Designing an antibody against a Cellulomonas helix-turn-helix protein

The target was a helix-turn-helix domain-containing protein from Cellulomonas: MNHYASPAGGDKSPQPLISGLEPLLSIETLAEYVGVPVVTIYRWRTEGKGPCATRIGRHLKFALSDVQAWLGTVREAAPGVERAGE

The starting binder was an antibody Fv: VH: QVQLVESGAEVKKPGSSVKVSCKASGGSFSSYSFSWVRQAPGQGPEWMGGIILIINAQKYAPKFQGRVTITADDFAGTVYMELSSLRSEDTAMYYCAKLFEGSSGFAFGVWGKGTTVTVSS VL: QSVLTQPPSVSAAPGQKVTISCSGSSSNIGYFPVSWYQQLPGTAPKLLIYDDSERPSGIPDRFSGSKSGTSATLGITGLQTGDEADYYCGTRDERFGGAYVFGGGTKLTVL

Folding the sequences together gives this model.
Amino acid sequence: MNHYASPAGGDKSPQPLISGLEPLLSIETLAEYVGVPVVTIYRWRTEGKGPCATRIGRHLKFALSDVQAWLGTVREAAPGVERAGE
Amino acid sequence: QVQLVESGAEVKKPGSSVKVSCKASGGSFSSYSFSWVRQAPGQGPEWMGGIILIINAQKYAPKFQGRVTITADDFAGTVYMELSSLRSEDTAMYYCAKLFEGSSGFAFGVWGKGTTVTVSS
Amino acid sequence: QSVLTQPPSVSAAPGQKVTISCSGSSSNIGYFPVSWYQQLPGTAPKLLIYDDSERPSGIPDRFSGSKSGTSATLGITGLQTGDEADYYCGTRDERFGGAYVFGGGTKLTVL
């Protein structure tokens, strides 16, 4: 699981600089952030899983907003709460 | 080429804190990930924690959780590490290191020369 | 636990070959890419190998890396006296959320 803390009163936070533009994470930065190998992220994509990506040339890039949205979809209920299947 | 320069050597008393800086030059600072690694005399390196600057997220090794704080000043191009409640076992060389962008894994491609923190009464 | 085990020392004559092992577990070497670092006396570590077997620019091809299961190996051929150093493996460990760990180190002596 990801152990990086969310920004809290830090020097800067990621933000759109120009209407709708935001920093894009490399697949390596995403792997660093979520705590999995890069190959796992590629496997998610072949399985139709993981955060949405934007292909820019030969590189996949990930908007932080898409990563956050995806994290919301894979969040498990607290222990002791019966989960729906799938 | 990115270069990393840590602040000068420090001598500290037990129970105090130390804050070491790492000035990065020659690159796109805000896109990097940095870590702090220490090395006690005669021992191997020990990862203390790191920071992903683009999202300002930190991670710490369990051994240092609660005693170490890693921050950055993007304007100054500088990463900081503060270690509190110092004890003699904290005497070591402290390095900052930058993650290697060419790696699909977690590898440290650029290292500072290191700075000594000595904790003695 | 995230213990990466290396032999404490190895030695060989100039011109010969040596290998340095790094043993871990499925939570570290078996899951994440491995890097190797050289530390010459009195200097900072230097990246030799990343992504199990890749060399950064400037590292000669007599340095090689490989991985099998939960073990990694650094190979050095054509040993030179300048290779006398401490060598460390490093990787992430899933048990600690991807925290980084180094091996205990191997001192290479060139006799």

Binder residues are marked HC for the heavy chain or LC for the light chain, and unmarked residues belong to the target. Numbering runs sequentially along each chain. Nobody measured binding here; every structure and outcome came from a predictive model.

The site centred on the helical residues E32 and Y33 and the loop just after them. HC S33 hydrogen-bonded to E32, while HC I52, HC I55 and HC A57 gathered around Y33. LC R92 hydrogen-bonded to the backbone of A31 and E32, LC F32 covered G35, V36 and P37, and LC Y31 rested on P37. Each step began from the baseline, the best design up to that point.

The first step made the replacement HC S104V in CDR-H3, and predicted binding was essentially unchanged. Serine and valine both lay against V38. The pose moved, but a more hydrophobic partner for V38 brought no evident gain, so serine stayed.

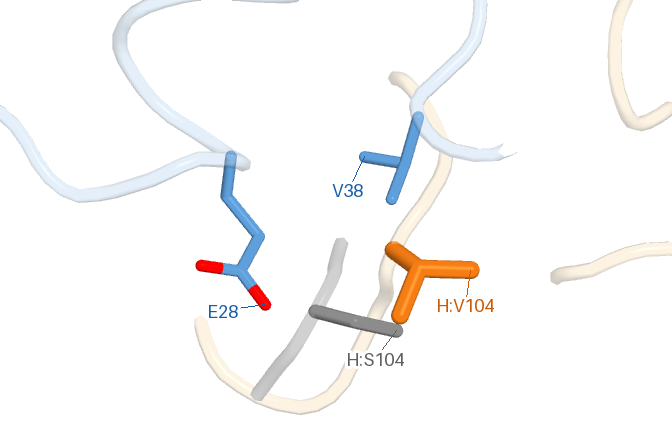
HC S104V is shown near E28 and V38, with the old side chain gray, the new one orange and target residues blue. Here and below, any dashes link polar atoms that lie close in one sampled model; the text follows the consensus of the predictions, so the two can differ.

Next came HC G50A with HC I52L in CDR-H2, and the pair ranked worse. The glycine had made no lasting contact, whereas the isoleucine had sat against E32 and Y33. The model could not place this variant reliably, leaving no new contacts to explain the loss. Both replacements were dropped.

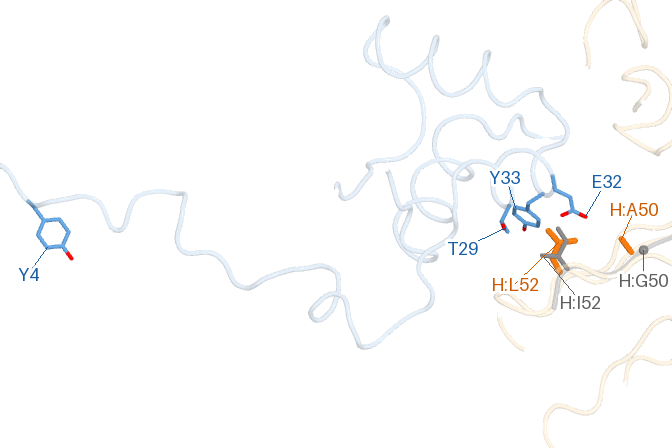
HC I52L and HC G50A appear with Y4, T29, E32 and Y33.

HC A57I, in the same loop, ranked about level with the baseline. Isoleucine met Y33 as alanine had, and in an altered pose HC K59 gained hydrogen bonds to the backbone of E32 and Y33. The added contacts brought no advantage, and alanine remained.

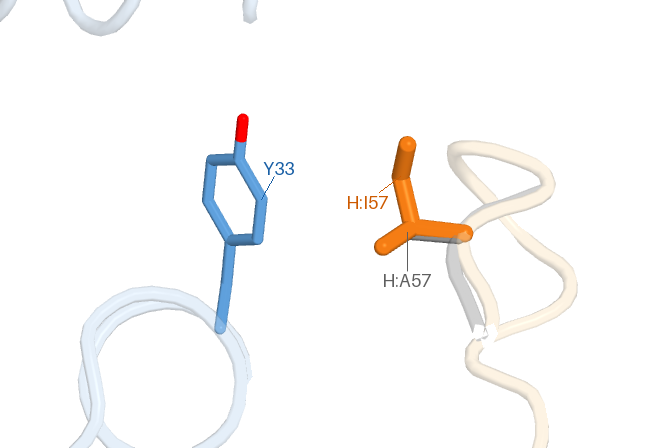
HC A57I is drawn beside Y33, with the old binder overlaid on the new pose.

Step four paired HC A57V with LC F96L in CDR-L3, leaving predicted binding much the same. Valine also touched Y33, and as the binder moved, HC K59 reached that residue's backbone. LC position 96 had no stable contact either way. Extra bulk at HC position 57 seemed merely tolerated, and neither replacement was kept.

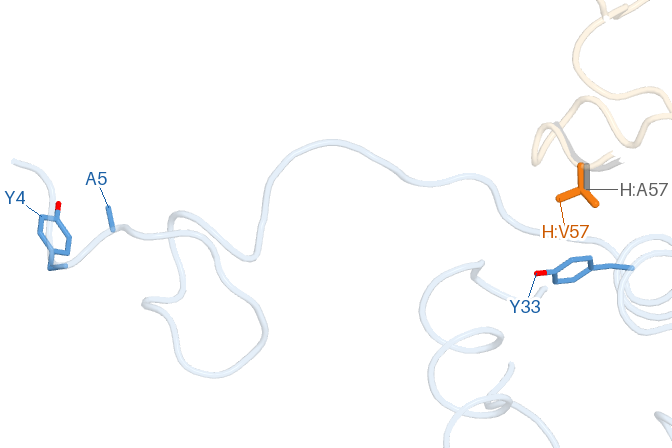
HC A57V is shown with Y4, A5 and Y33.

With HC E101K in CDR-H3, the design ranked better. Neither glutamate nor lysine held a contact with the target, and the only gain was LC R92 settling against G35, so the contacts explained little. Reversing the charge may have suited a site bearing the acidic E28 and E32. This became the baseline.

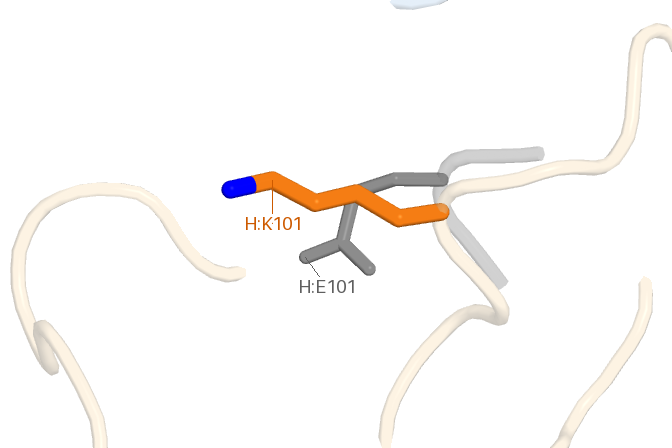
HC E101K is shown with no target residue near enough to draw.

Step six combined HC N56L, HC A57V and HC Q58Y in CDR-H2, and predicted binding was reduced. In the baseline, the asparagine hydrogen-bonded to the backbone of K12, which a leucine side chain cannot do. Valine stayed on Y33, and HC position 58 remained out of contact. In the shifted pose, HC K59 gained backbone hydrogen bonds while LC R92 stopped leaning on E32. The lost K12 bond may have mattered, though it was not tested alone. The set was discarded.

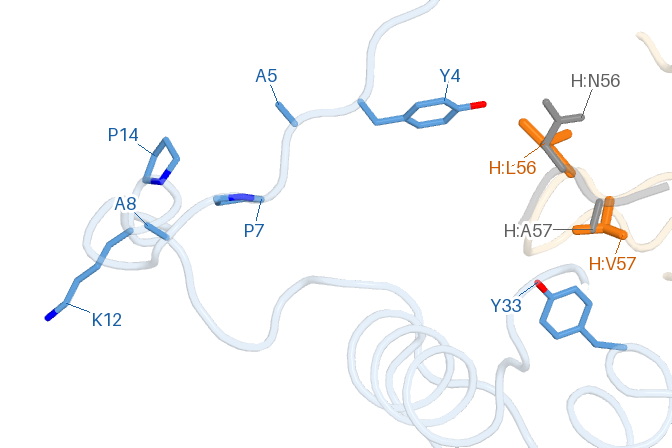
HC N56L and HC A57V appear among target residues including P7, K12 and Y33.

HC S30I in CDR-H1 was neither superior nor inferior by the score. Serine had only grazed L17, and isoleucine nestled against it as the pose adjusted. That hydrophobic contact apparently added little, and the baseline stood.

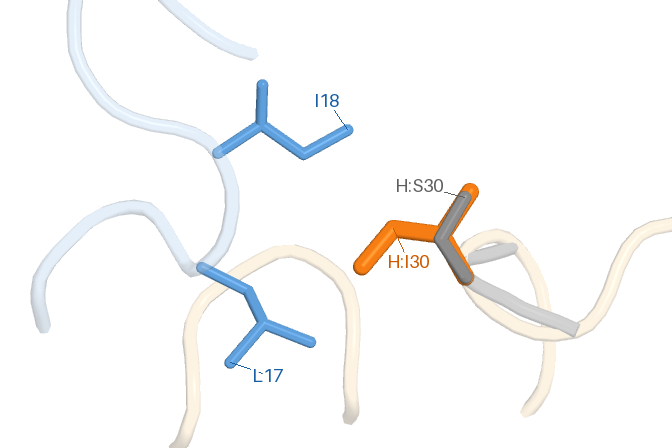
HC S30I is drawn with L17 and I18, the old binder overlaid on the new pose.

Step eight joined HC S30R to HC L99R in CDR-H3, and the result was more likely to bind, by the model. HC position 30 merely traded a glancing contact with L17 for one with P14. At HC position 99, leucine had lain against E32 without answering its charge. In the new pose, arginine formed a salt bridge with E32 and a hydrogen bond to the backbone of E28. That made it the likelier contributor, though the two were not separated. Both were carried forward.

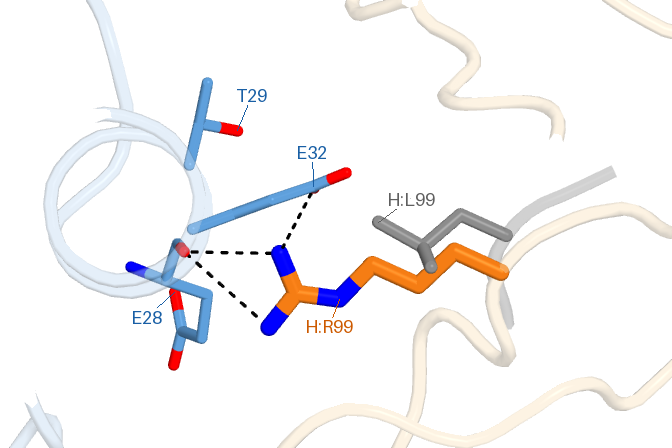
HC L99R is shown with E28, T29 and E32.

HC S33R, HC R99S and the CDR-L1 replacement LC Y31N together ranked far worse. The old residues had supplied a hydrogen bond to E32, the salt bridge to E32 and a ring against P37, respectively. No trustworthy pose emerged, so disrupted recognition of E32 was only a plausible explanation. None was retained.

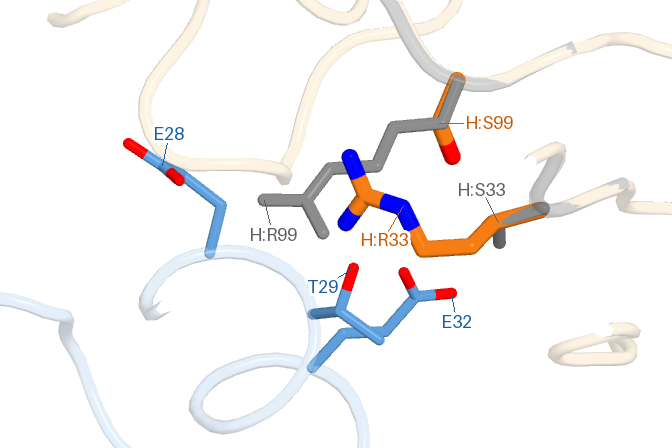
HC S33R and HC R99S are overlaid on the earlier pose beside E28, T29 and E32.

Step ten, HC F106L in CDR-H3, made no real difference to predicted binding. Phenylalanine had pressed against E32 and the smaller leucine just brushed it, suggesting that the ring was dispensable. The baseline was left as it was.

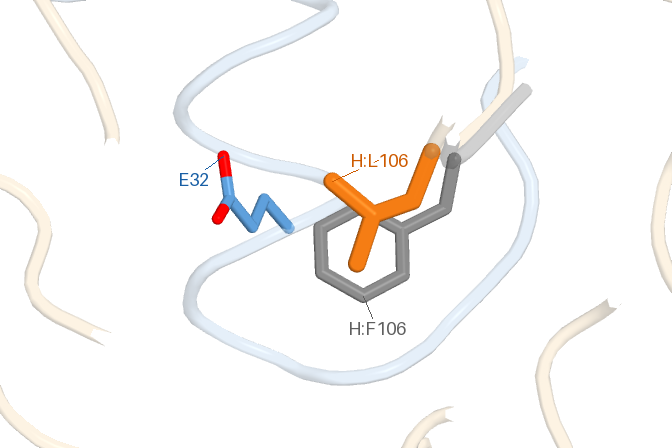
HC F106L is drawn next to E32.

HC F106L then returned alongside HC S31D in CDR-H1 and HC S103K in CDR-H3, and predicted binding improved. HC position 31 made no regular contact before or after, and the leucine now sat against E32. Where HC S103 had skimmed E28, the lysine's backbone hydrogen-bonded to the backbone of V38. The pose also changed: HC I55 reached P23, and HC R99 exchanged E28 for a hydrogen bond to T29 while keeping its salt bridge. Since the V38 bond used only main-chain atoms, the benefit may have come from how the loop was seated. No single replacement could be credited, and all three entered the baseline.

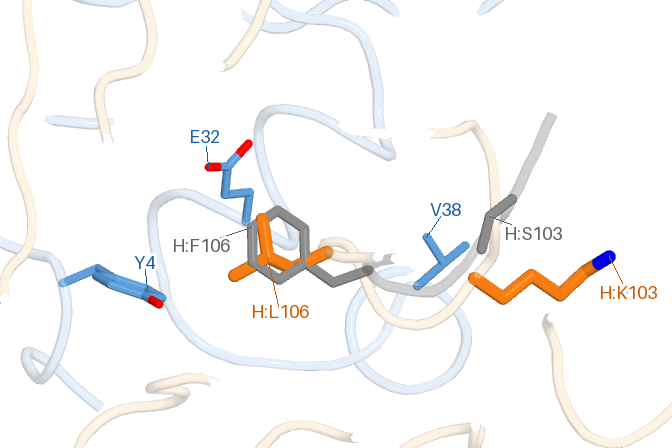
HC S103K and HC F106L appear with Y4, E32 and V38, the old binder overlaid on the new pose.

Step twelve introduced HC R99A, LC F32Y and LC R92L, and was far inferior by the score. The tyrosine kept the phenylalanine's contacts and added a hydrogen bond to the backbone of G35. Alanine and leucine, however, both fell out of contact, giving up the E32 salt bridge, the T29 hydrogen bond and the bonds to the backbone of A31, E32 and V36. The binder shifted and lost its V38 bond too. Removing the arginines probably outweighed anything the tyrosine offered, and the baseline held.

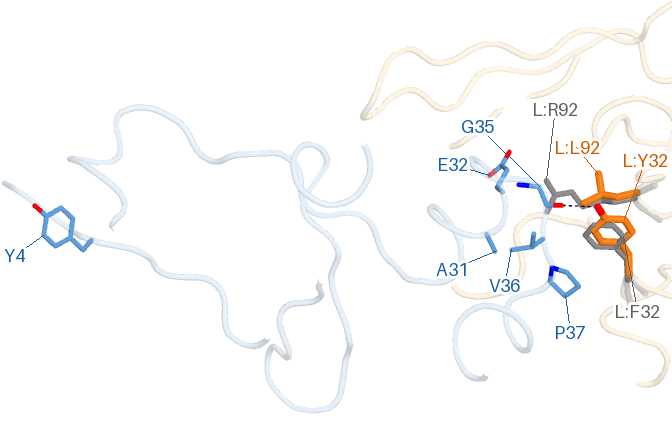
LC F32Y and LC R92L are shown with Y4, A31, E32, G35, V36 and P37.

After HC N56Q, HC G105K and LC G98M, the design was much less likely to bind, by the model. Glutamine lost the contact that asparagine by then made with L17. In CDR-H3, lysine lost the glycine's faint contacts with E28, A31 and E32, while in CDR-L3 methionine met G35 more fully than glycine had. HC R99 left T29 and HC I55 left P23. Long side chains in place of glycines may have pushed the binder out of position. These replacements were set aside.

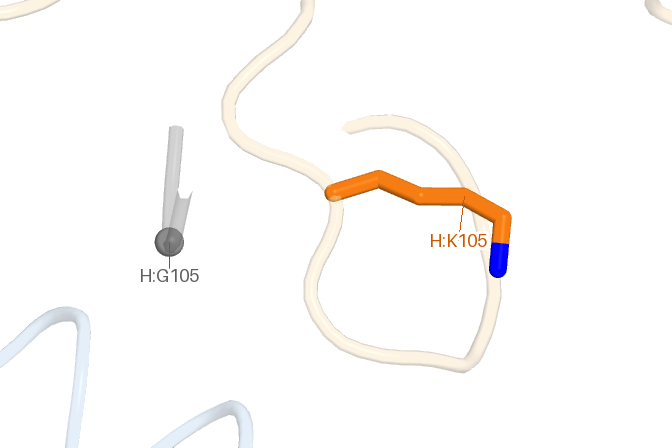
HC G105K is shown with the old binder overlaid on the new pose and no target residue within drawing range.

Step fourteen, HC I55V with HC R99Y, sharply reduced predicted binding. Valine still touched L25, Y33 and L64, but lost P23 and a main-chain hydrogen bond with Q15. Tyrosine hydrogen-bonded to E32 but, being neutral, could not replace the salt bridge, and it missed T29. Bonds to V38 and T40 also vanished as the pose moved. Either replacement could have been responsible, and neither was adopted.

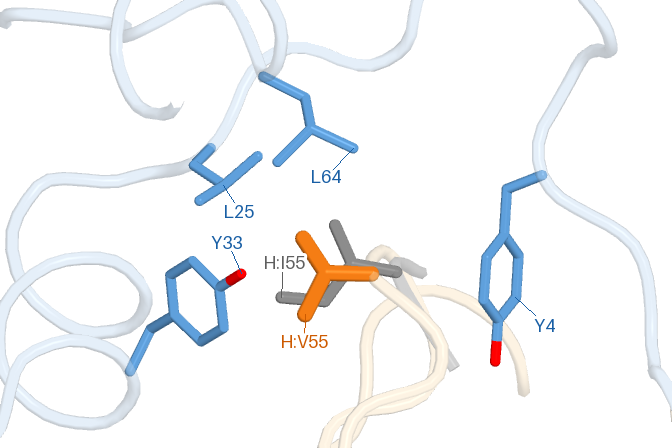
HC I55V appears with Y4, L25, Y33 and L64, the old binder overlaid on the new pose.

HC G105S with LC Y31D ranked far worse than the baseline. Serine did not keep the glycine's slight contacts. The tyrosine had rested on P37 and hydrogen-bonded to T40, whereas aspartate scarcely reached P37, and the bond from HC K103 to V38 was lost as well. A short, charged side chain seemed a poor cover for proline, although the glycine replacement may have shared the blame. Both were rejected.

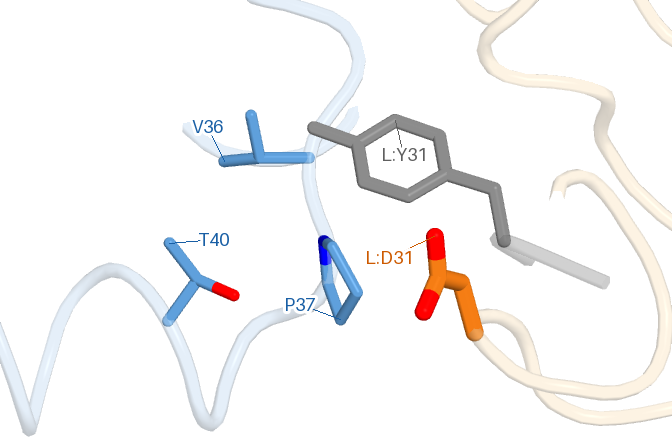
LC Y31D is drawn with V36, P37 and T40.

The best design was therefore the one from step eleven, carrying HC S30R, HC S31D, HC L99R, HC E101K, HC S103K and HC F106L. It ranked far better than the start, and its interface was predicted with moderate confidence.

Its sequence was: VH: QVQLVESGAEVKKPGSSVKVSCKASGGSFRDYSFSWVRQAPGQGPEWMGGIILIINAQKYAPKFQGRVTITADDFAGTVYMELSSLRSEDTAMYYCAKRFKGKSGLAFGVWGKGTTVTVSS VL: QSVLTQPPSVSAAPGQKVTISCSGSSSNIGYFPVSWYQQLPGTAPKLLIYDDSERPSGIPDRFSGSKSGTSATLGITGLQTGDEADYYCGTRDERFGGAYVFGGGTKLTVL

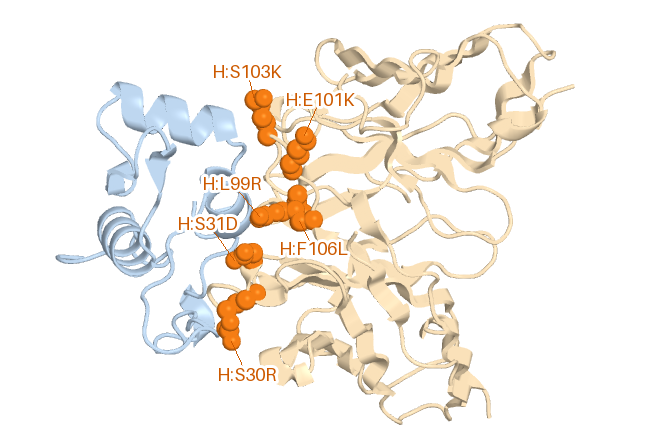
The whole final complex is shown with the target pale blue, the binder pale orange and side chains that differ from the start as orange spheres.

For this target, the predictions favored polar and positive partners around E32: arginine at HC 99 for the salt bridge, serine at HC 33 for a hydrogen bond, and arginine at LC 92 for the nearby backbone. Lysine at HC 101 helped without a direct contact. The preferred designs kept isoleucines at HC 52 and HC 55 against Y33, the latter also reaching P23, L25 and L64, and aromatic rings at LC 31 and LC 32 over the loop from G35 to P37. The best also placed the backbone of HC 103 against V38.

Extra hydrophobic bulk at HC 30, HC 57 or HC 104 brought no predicted gain. The warnings all came from combined replacements, but they argued against removing the arginines at HC 99 and LC 92, altering those isoleucines or HC N56, shrinking LC Y31, or adding side chains to the glycines at HC 50, HC 105 and LC 98.